Student: The target is a bacterial HTH arsR-type domain-containing protein.

Target sequence: MGAQLVKDKDSILQRYARVLKVLGNPLRLKIVTALMEKRCRVGKLTDCVNEKLPIISQQIAILRKEGLIEGDRDKNSIKYRIKDRFTKNLIQFVLKELNKENDY

Starting antibody Fv: VH: QVQLQQSGAELAKPGASVNLSCKASGYTFTSGLMHWVKQRPGQGLEWIGYIRPLFGSTSYNQQFKDKATLTADKSSSTAYMQLSRLTYEDSSVYYCARDIPWINPDYWGMDVWGTGTTVTVSS VL: DVLMTQIPLSLPVSLGDQASISCRSSQNVYDEEYGNYFEWYLQKPGQSPKLLIYKASNRASGVPDRFSGSGSGTDFTLKISRVEAEDLGVYYCFQDLPSPDTFGSGTKLEIK

Predicted complex (target, then binder):
């Protein structure tokens, strides 16, 4: 019983470590952060991230393969959203820390 | 109290450029977007674009892409719009407006507006 | 571009009347997950615009409950149950789902 619980926690920690590794890339982090915004989930991602579509598409493919985000077809576009709950919570925390006042 | 303080009226000649400023206070500047909106005398509102100060990224209405340049200075919490190659049609009031773009729905939309900057283009 | 069509362009009223303003978007502004990317703004004479309604039906902070928004997708309505003098001005609808963001042409609410 205790050994099974430790294995389950080790598997979860391995998953979290993988997510952190994937997000340790500046462009992938920026993309996932942008997906927290209402506008960036509806096909405006190139504008949100200020990057060329082929480069963004390469990073989106990695993020999808790793299970951090998912895409749904909506008419003439693919909408992306954060799939992974740990990733969503982590980015919310990062944004909260970035949004704290640093004033004096 | 959240405030957007816009720079004073501008008088410019055709062909010139002008820089408008919008200084934010009372909130964390990088937590929001800054929209810019044009209103010609007696006319409706036209969306120009926005800047995301956190990343410096922008989105433009295509009609304004060659007219307006949006920038932001995080250290002074100030958003800027440069209008270039001015014509008489650029004479308008220009507003800045804050938007908190989070998926959480507490404040969706342009919930705080500046008082506007009047630009007059005359020879 | 999404065309936002407002009807009427001018709405003369007496104080205490009910008022109704329509806005139709040329494209769908509804998202299955997050609802309508649609807002109403009021610009009183000599003032900056002010947010009234977001997500089609939610009143912004400080907006009296005599204002109500309804509709979804392409057809939206703003109702004022009892018009007061402070409600006079120009009402604009706004969408921010398809790029670029667009305003309606405005509806001027004025005294008969």
């Amino acid at each position: 019983m205790g050994a099974q619980l430790v294995k389950d926690k080790d598997s979860i920690l391995q998953r979290y470590a993988r997510v952190l590794k994937v997000l340790g890339n500046p462009l992938r982090l920026k993309i996932v952060t942008a997906l927290m915004e209402k506008r960036c989930r509806v096909g405006k991602l190139t504008d949100c991230v200020n990057e060329k579509l082929p480069i963004i598409s390469q990073q989106i493919a990695i993020l999808r393969k790793e299970g951090l985000i998912e895409g749904d077809r909506d008419k003439n576009s693919i909408k992306y959203r954060i799939k992974d709950r740990f990733t969503k919570n982590l980015i919310q925390f990062v944004l909260k820390e970035l949004n704290k006042e640093n004033d004096y | 109290q959240v405030q957007l303080q816009q720079s004073g009226a501008e008088l410019a000649k055709p062909g010139a450029s002008v820089n408008l400023s919008c200084k934010a206070s009372g909130y964390t500047f990088t937590s929001g977007l800054m929209h810019w909106v044009k209103q010609r005398p007696g006319q409706g509102l036209e969306w120009i674009g926005y800047i995301r100060p956190l990343f410096g990224s922008t989105s433009y209405n295509q009609q304004f892409k060659d007219k307006a340049t949006l920038t932001a200075d995080k250290s002074s919490s100030t958003a800027y719009m440069q209008l270039s190659r001015l014509t008489y049609e650029d004479s308008s009031v220009y507003y800045c407006a804050r938007d908190i773009p989070w998926i959480n729905p507490d404040y969706w939309g342009m919930d705080v507006w500046g008082t506007g900057t009047t630009v007059t283009v005359s020879s | 571009d999404v065309l936002m069509t407002q009807i009427p362009l001018s709405l003369p009223v007496s104080l205490g009347d009910q008022a109704s303003i329509s806005c139709r978007s040329s494209q769908n502004v509804y998202d299955e997950e997050y609802g309508n990317y649609f807002e109403w703004y009021l610009q009183k004479p000599g003032q900056s615009p002010k947010l009234l309604i977001y997500k089609a039906s939610n009143r912004a902070s400080g907006v009296p409950d005599r204002f109500s928004g309804s509709g979804s997708g392409t057809d939206f309505t703003l109702k004022i149950s009892r018009v007061e003098a402070e409600d006079l001005g120009v009402y604009y609808c706004f969408q921010d789902l398809p790029s670029p963001d667009t305003f309606g042409s405005g509806t001027k609410l004025e005294i008969k």

Tutor: Every structure and change in binding discussed here is predicted, not measured.

Student: With each chain numbered sequentially, H: and L: marking the antibody's heavy and light chains and target residues unprefixed, what does H:L54Y do?

Tutor: H:Leu54, in CDR-H2, rests against Leu98. Predicted binding is reduced with tyrosine. No reliable pose emerges, but the larger, more polar ring may fit this hydrophobic spot poorly.

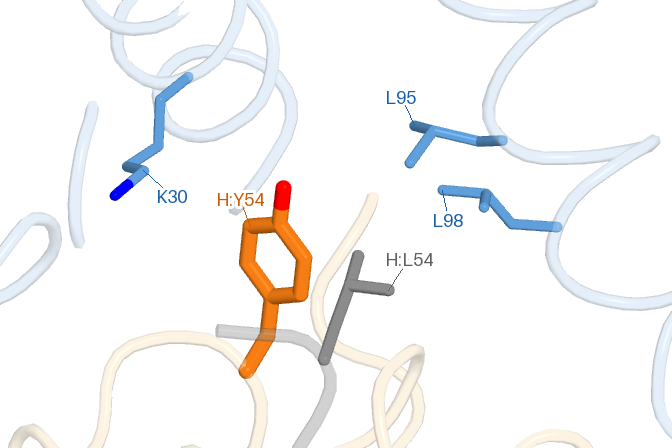
H:L54Y is shown with the old side chain gray, the new one orange, and target residues Lys30, Leu95 and Leu98 blue. Each close-up shows one of several predicted models, with close polar atoms joined by dashes; the text follows the consensus of the predictions, so the two can differ.

Student: What about H:Y50F/H:I103F?

Tutor: H:Tyr50 lies against Arg39. H:Ile103, in CDR-H3, touches Met36, Glu37, Lys38 and Arg41 and shares a backbone hydrogen bond with Met36. The calculation disfavors the pair. Without a dependable structure, the lost hydroxyl and the added bulk both remain suspects.

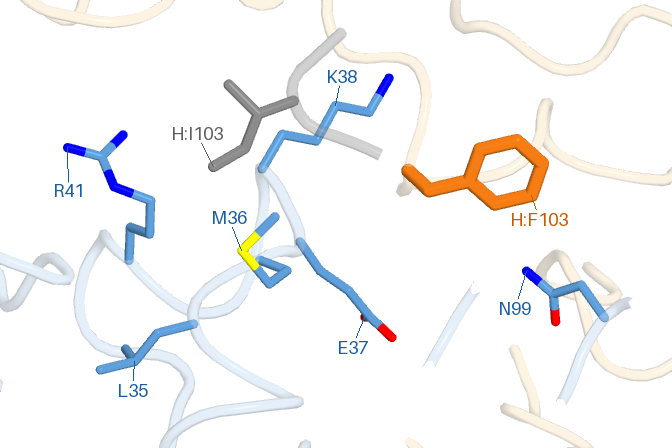
H:I103F is overlaid on the earlier pose, near Met36, Glu37, Lys38 and Arg41.

Student: And H:R52K, which keeps the charge?

Tutor: H:Arg52, in CDR-H2, forms a salt bridge with Glu37 and hydrogen-bonds to the Cys48 backbone, packing against both residues. Predicted affinity is much lower. The pose is uncertain, but lysine probably cannot reproduce the reach and hydrogen bonding of arginine's flat guanidinium group.

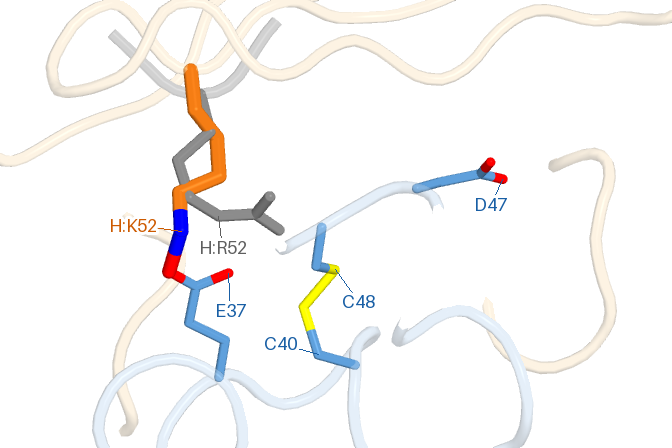
H:R52K is shown beside Glu37 and Cys48.

Student: How does H:T28S/L:E33Y fare?

Tutor: H:Thr28 touches Asn99, while L:Glu33, in CDR-L1, pairs with Arg41 and Arg81. Predicted binding is essentially unchanged, so neither edit is kept. Serine still meets Asn99 and tyrosine lies against both arginines, though H:Leu33 loses Arg39. Aromatic packing may compensate for the lost salt bridges.

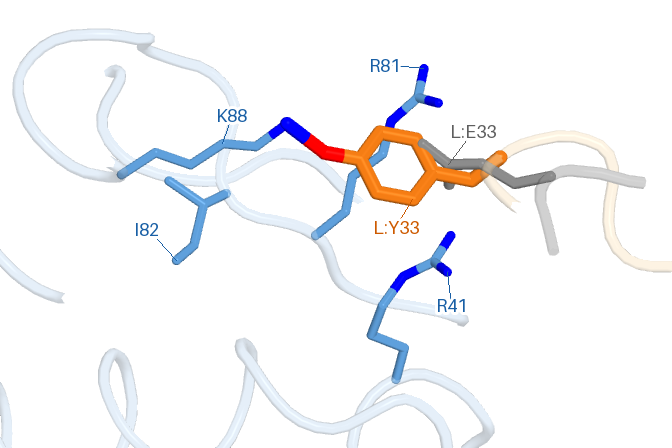
L:E33Y is shown with Arg41 and Arg81.

Student: What happens with H:R52D?

Tutor: This replaces the arginine that links Glu37 and Cys48. The candidate is far less likely to bind, by the model, and has no trustworthy pose. Aspartate could repel Glu37, but since lysine also does badly, arginine's shape seems to matter beyond its charge.

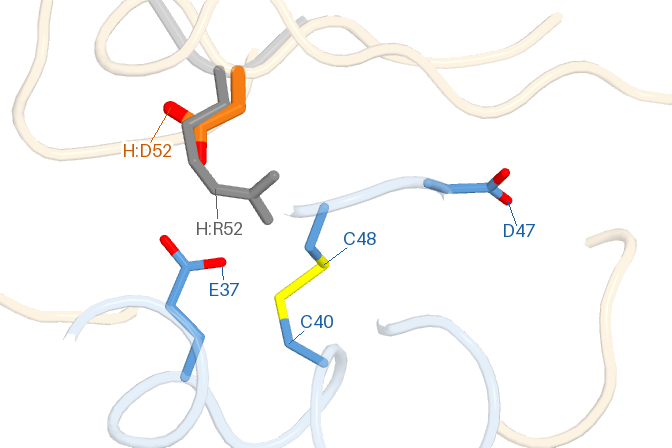
H:R52D is shown with Glu37, Asp47 and Cys48.

Student: What about H:T28S/L:D96G?

Tutor: H:Thr28 contacts Asn99, and L:Asp96, in CDR-L3, forms salt bridges with Lys38 and Arg39. Predicted binding is improved, making this the best design so far. Serine keeps Asn99, while glycine only grazes Arg39. The pose shifts: L:Tyr34 reaches Lys38 and L:Tyr37 packs against and hydrogen-bonds to Arg39, while H:Pro101 and H:Ile103 lose their backbone hydrogen bonds to the target. Glycine may make room for this arrangement, though neither edit is tested alone.

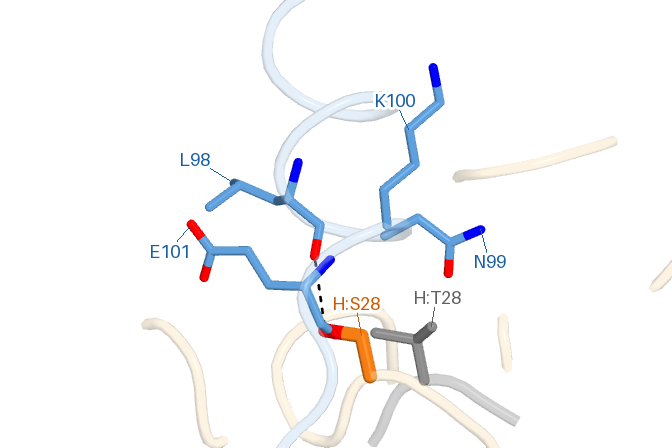
H:T28S is shown near Leu98 and Asn99.

Student: From there, what does H:L33M/H:F55V/L:E33Q/L:Y34N do?

Tutor: H:Leu33 touches Arg39, and H:Phe55 covers Lys30, Thr33 and Ala34 on a target helix. L:Glu33 pairs with Arg41, and L:Tyr34 lies against Lys38. The set is strongly disfavored by the calculation. No clear pose results; removing aromatic surface and a charge plausibly costs too much, but the blame cannot be divided.

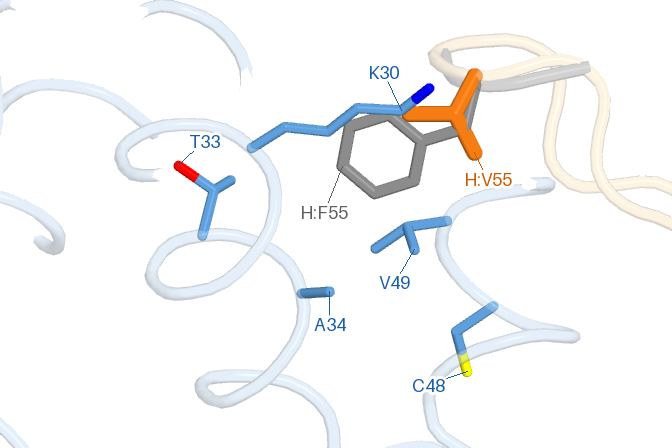
H:F55V is overlaid on the earlier pose, with Lys30, Thr33, Ala34, Cys48 and Val49.

Student: And H:F29T/H:L33E, both in CDR-H1?

Tutor: H:Phe29 has no lasting target contact, and H:Leu33 leans on Arg39. Predicted affinity is lower. The glutamate gains a salt bridge to Arg39 but sits close to Glu37, and L:Tyr37 lets go of Arg39. Repulsion may outweigh the new pairing, or H:Thr29, also out of contact, may support the loop less well.

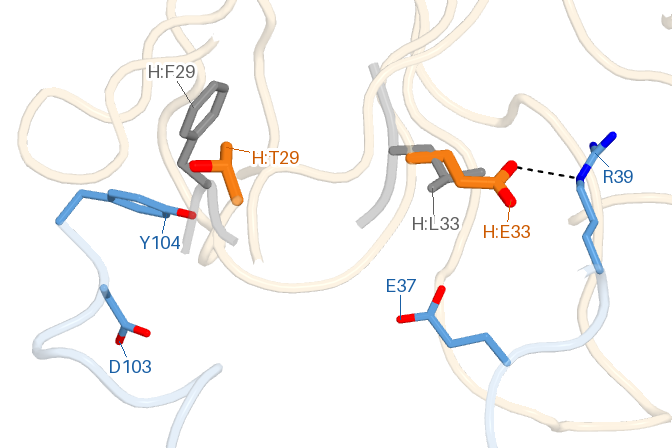
H:F29T/H:L33E is shown with Glu37, Arg39, Asp103 and Tyr104.

Student: What comes of H:D99E/H:I100W/H:I103P/H:N104D in CDR-H3?

Tutor: H:Asp99 pairs with Arg39, H:Ile103 now just brushes Asn99, and H:Ile100 and H:Asn104 make no persistent contact. The calculation favors this candidate, which becomes the best design so far. H:Glu99 bridges to both Lys38 and Arg39, and H:Trp100 grazes Lys38, while H:Pro103 and H:Asp104 have no regular partner. Glutamate's extra reach may help, and proline may stiffen the loop, but the credit belongs to the group.

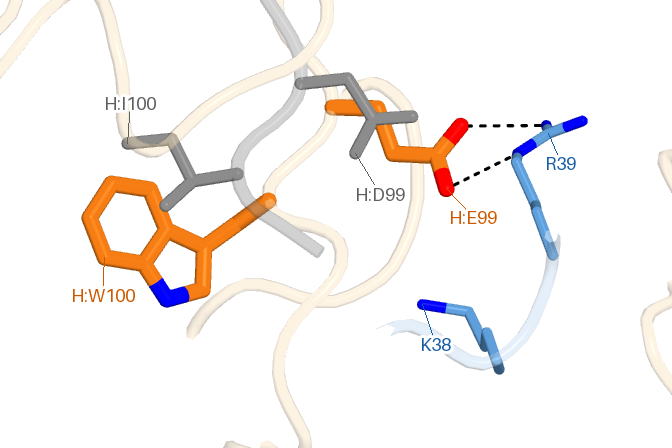
H:D99E/H:I100W is shown with Lys38 and Arg39.

Student: How about H:W100Y/H:W108Y/L:E33Y/L:Y34F?

Tutor: H:Trp108 and L:Tyr34 pack against Lys38, which H:Trp100 brushes. Arg41 has a salt bridge with L:Glu33, plus packing and a hydrogen bond from L:Tyr34. Predicted binding is sharply reduced. There is no dependable pose, but smaller rings and lost polar contacts may loosen the hold on Lys38 and Arg41.

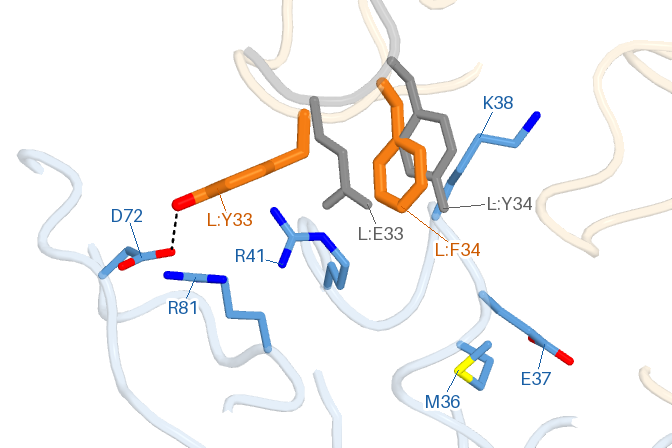
L:E33Y/L:Y34F is shown near Lys38, Arg41 and Arg81.

Student: What if H:S28T/H:E99D/H:W100I/L:G96D restores some starting residues?

Tutor: H:Ser28 hydrogen-bonds to Asn99, H:Glu99 pairs with Lys38 and Arg39, H:Trp100 skims Lys38, and the L:Gly96 backbone hydrogen-bonds to Arg39. Reverting them is predicted to be very harmful. H:Thr28 touches Asn99 without that bond, H:Asp99 reaches only Arg39, and H:Ile100 makes no stable contact. L:Asp96 regains its salt bridges, but L:Asp101 loses Arg39. Where the acids sit seems to matter more than total charge.

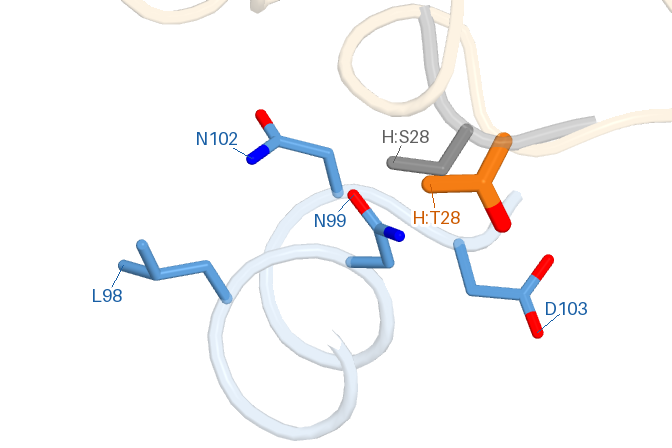
H:S28T is shown with Leu98, Asn99 and Asn102.

Student: And H:W100E/L:D101S?

Tutor: H:Trp100 lightly touches Lys38, and L:Asp101, in CDR-L3, pairs with Arg39. By the model, this candidate is less likely to bind. Neither new residue holds on to the target. The lost salt bridge is a plausible cause, though removing tryptophan may contribute.

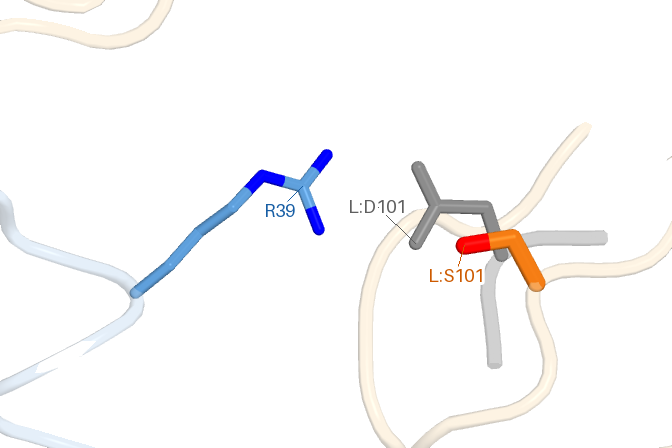
L:D101S is shown beside Arg39.

Student: What does H:P101I do alone?

Tutor: H:Pro101, in CDR-H3, sits against Glu37. The edit is predicted to be harmless, without a clear gain, and is not kept. Isoleucine preserves that packing, which may be enough here, and H:Thr30 gains a hydrogen bond to Asn99.

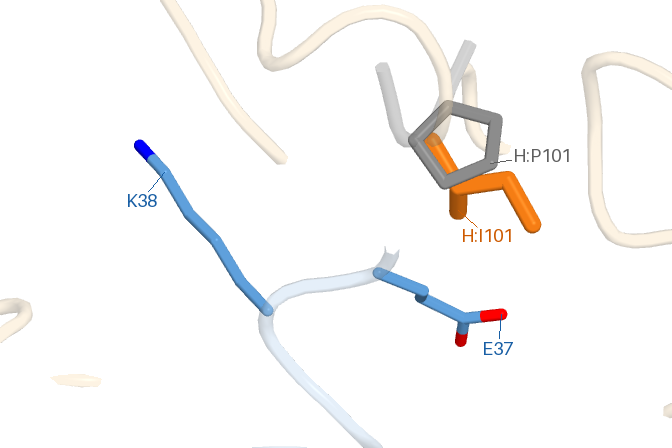
H:P101I is shown with Glu37 and Lys38.

Student: What about L:S99E?

Tutor: L:Ser99, in CDR-L3, has no consistent target contact. Predicted affinity is higher, and this becomes the best design so far. The glutamate forms a salt bridge with Arg39, probably because it supplies the length and charge that serine lacks. Elsewhere, H:Phe55 trades Thr33 for Cys48, the H:Gly56 backbone hydrogen-bonds to Asn50, and L:Tyr34 loses its hydrogen bond to Arg41.

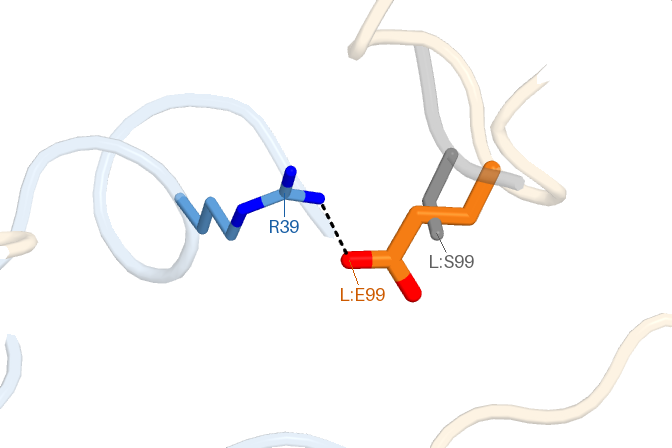
L:S99E is shown beside Arg39.

Student: How does H:L33P/L:D101Y compare?

Tutor: H:Leu33 now only skims Glu37 and Arg39, while L:Asp101 still pairs with Arg39. The calculation heavily disfavors this candidate and gives no reliable pose. Tyrosine removes a charged partner for Arg39, as serine did, and proline may distort CDR-H1; either could be responsible.

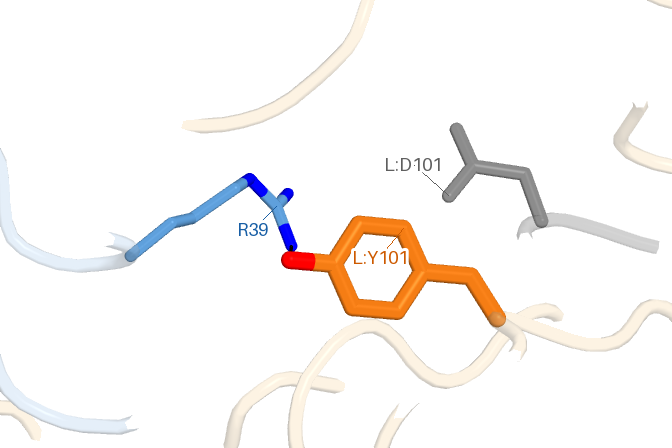
L:D101Y is shown with Arg39.

Student: And H:Y27W?

Tutor: H:Tyr27, in CDR-H1, makes no sustained contact. Predicted affinity is about the same, so tyrosine stays. Tryptophan just reaches Asn102, apparently too lightly to matter.

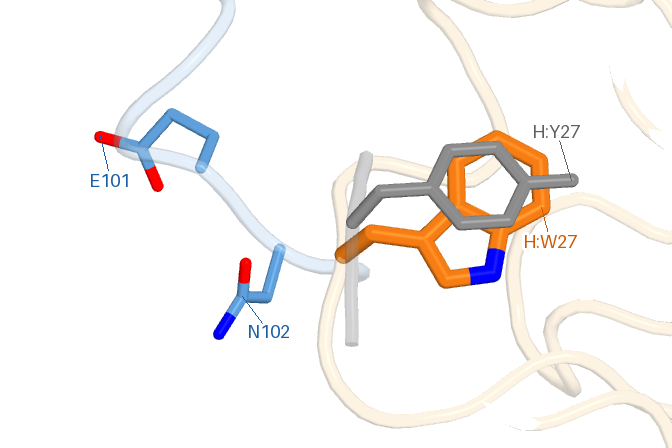
H:Y27W is shown near Glu101 and Asn102.

Student: What happens with H:F55S?

Tutor: H:Phe55, in CDR-H2, nestles against Lys30, Ala34, Cys48 and Val49. Predicted binding is greatly reduced. In a shifted pose, serine touches Asp47 and Asn50 and hydrogen-bonds to the Asp47 backbone, while H:Ser28 and H:Ser31 lose their contacts with Asn99. The ring likely provides a hydrophobic anchor that a small polar group cannot replace.

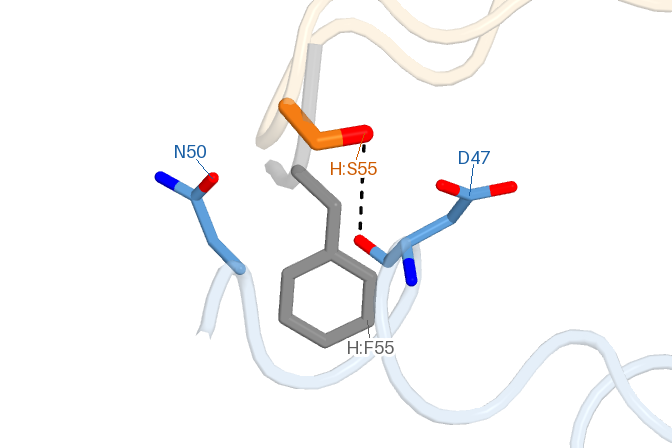
H:F55S is shown with Asp47 and Asn50, the old binder overlaid on the new pose.

Student: What about H:P101L/L:Y37R?

Tutor: H:Pro101 touches Glu37 and shares a backbone hydrogen bond with Lys38; L:Tyr37 now rests on Val42. The pair is predicted to be very harmful. Leucine keeps Glu37 but not the backbone bond, and arginine finds no stable target partner. Since isoleucine is tolerated in place of H:Pro101, suspicion leans toward the added positive charge near a basic target surface, although these edits are not separated.

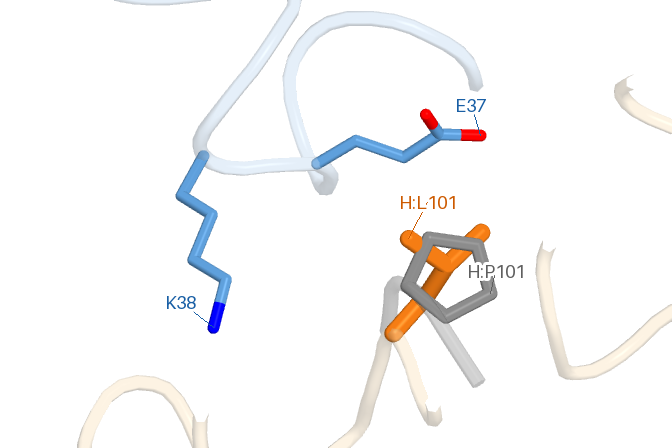
H:P101L is shown with Glu37 and Lys38.

Student: Which design is best overall?

Tutor: The one carrying H:T28S/H:D99E/H:I100W/H:I103P/H:N104D/L:D96G/L:S99E. Its predicted affinity is much higher than the starting design's, and its interface is modelled with confidence.

Its sequence: VH: QVQLQQSGAELAKPGASVNLSCKASGYSFTSGLMHWVKQRPGQGLEWIGYIRPLFGSTSYNQQFKDKATLTADKSSSTAYMQLSRLTYEDSSVYYCAREWPWPDPDYWGMDVWGTGTTVTVSS VL: DVLMTQIPLSLPVSLGDQASISCRSSQNVYDEEYGNYFEWYLQKPGQSPKLLIYKASNRASGVPDRFSGSGSGTDFTLKISRVEAEDLGVYYCFQGLPEPDTFGSGTKLEIK

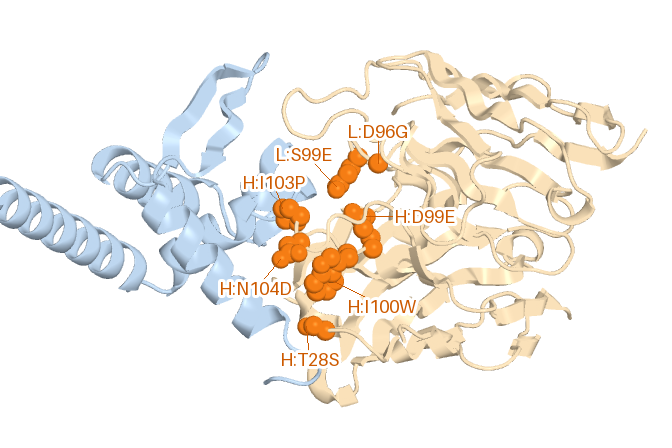
The whole final complex is shown with the target pale blue, the binder pale orange, and side chains that differ from the start as orange spheres.

Student: So what does this target want from a binder?

Tutor: The predictions favor well-placed acids around Arg39: H:Glu99, L:Glu99 and L:Asp101, of which only L:Glu99 is tested alone. They also favor glycine at L:96 over another acid, at least alongside its companion edits. H:Trp108, L:Tyr34 and L:Tyr37 supply aromatic packing across Lys38, Arg41 and Val42, and H:Trp102, never edited, covers Thr33, Met36, Glu37 and Leu95.

In CDR-H2, the predictions favor arginine at H:52 for Glu37 and Cys48, a large hydrophobic ring at H:55, and leucine over tyrosine at H:54. There is some latitude at H:27 and H:101. They argue against replacing H:Arg52, even with lysine, or shrinking H:Phe55. Less certainly, because the evidence comes from combined edits, they disfavor removing L:Asp101, placing an acid beside Glu37, or trimming the aromatics around Lys38.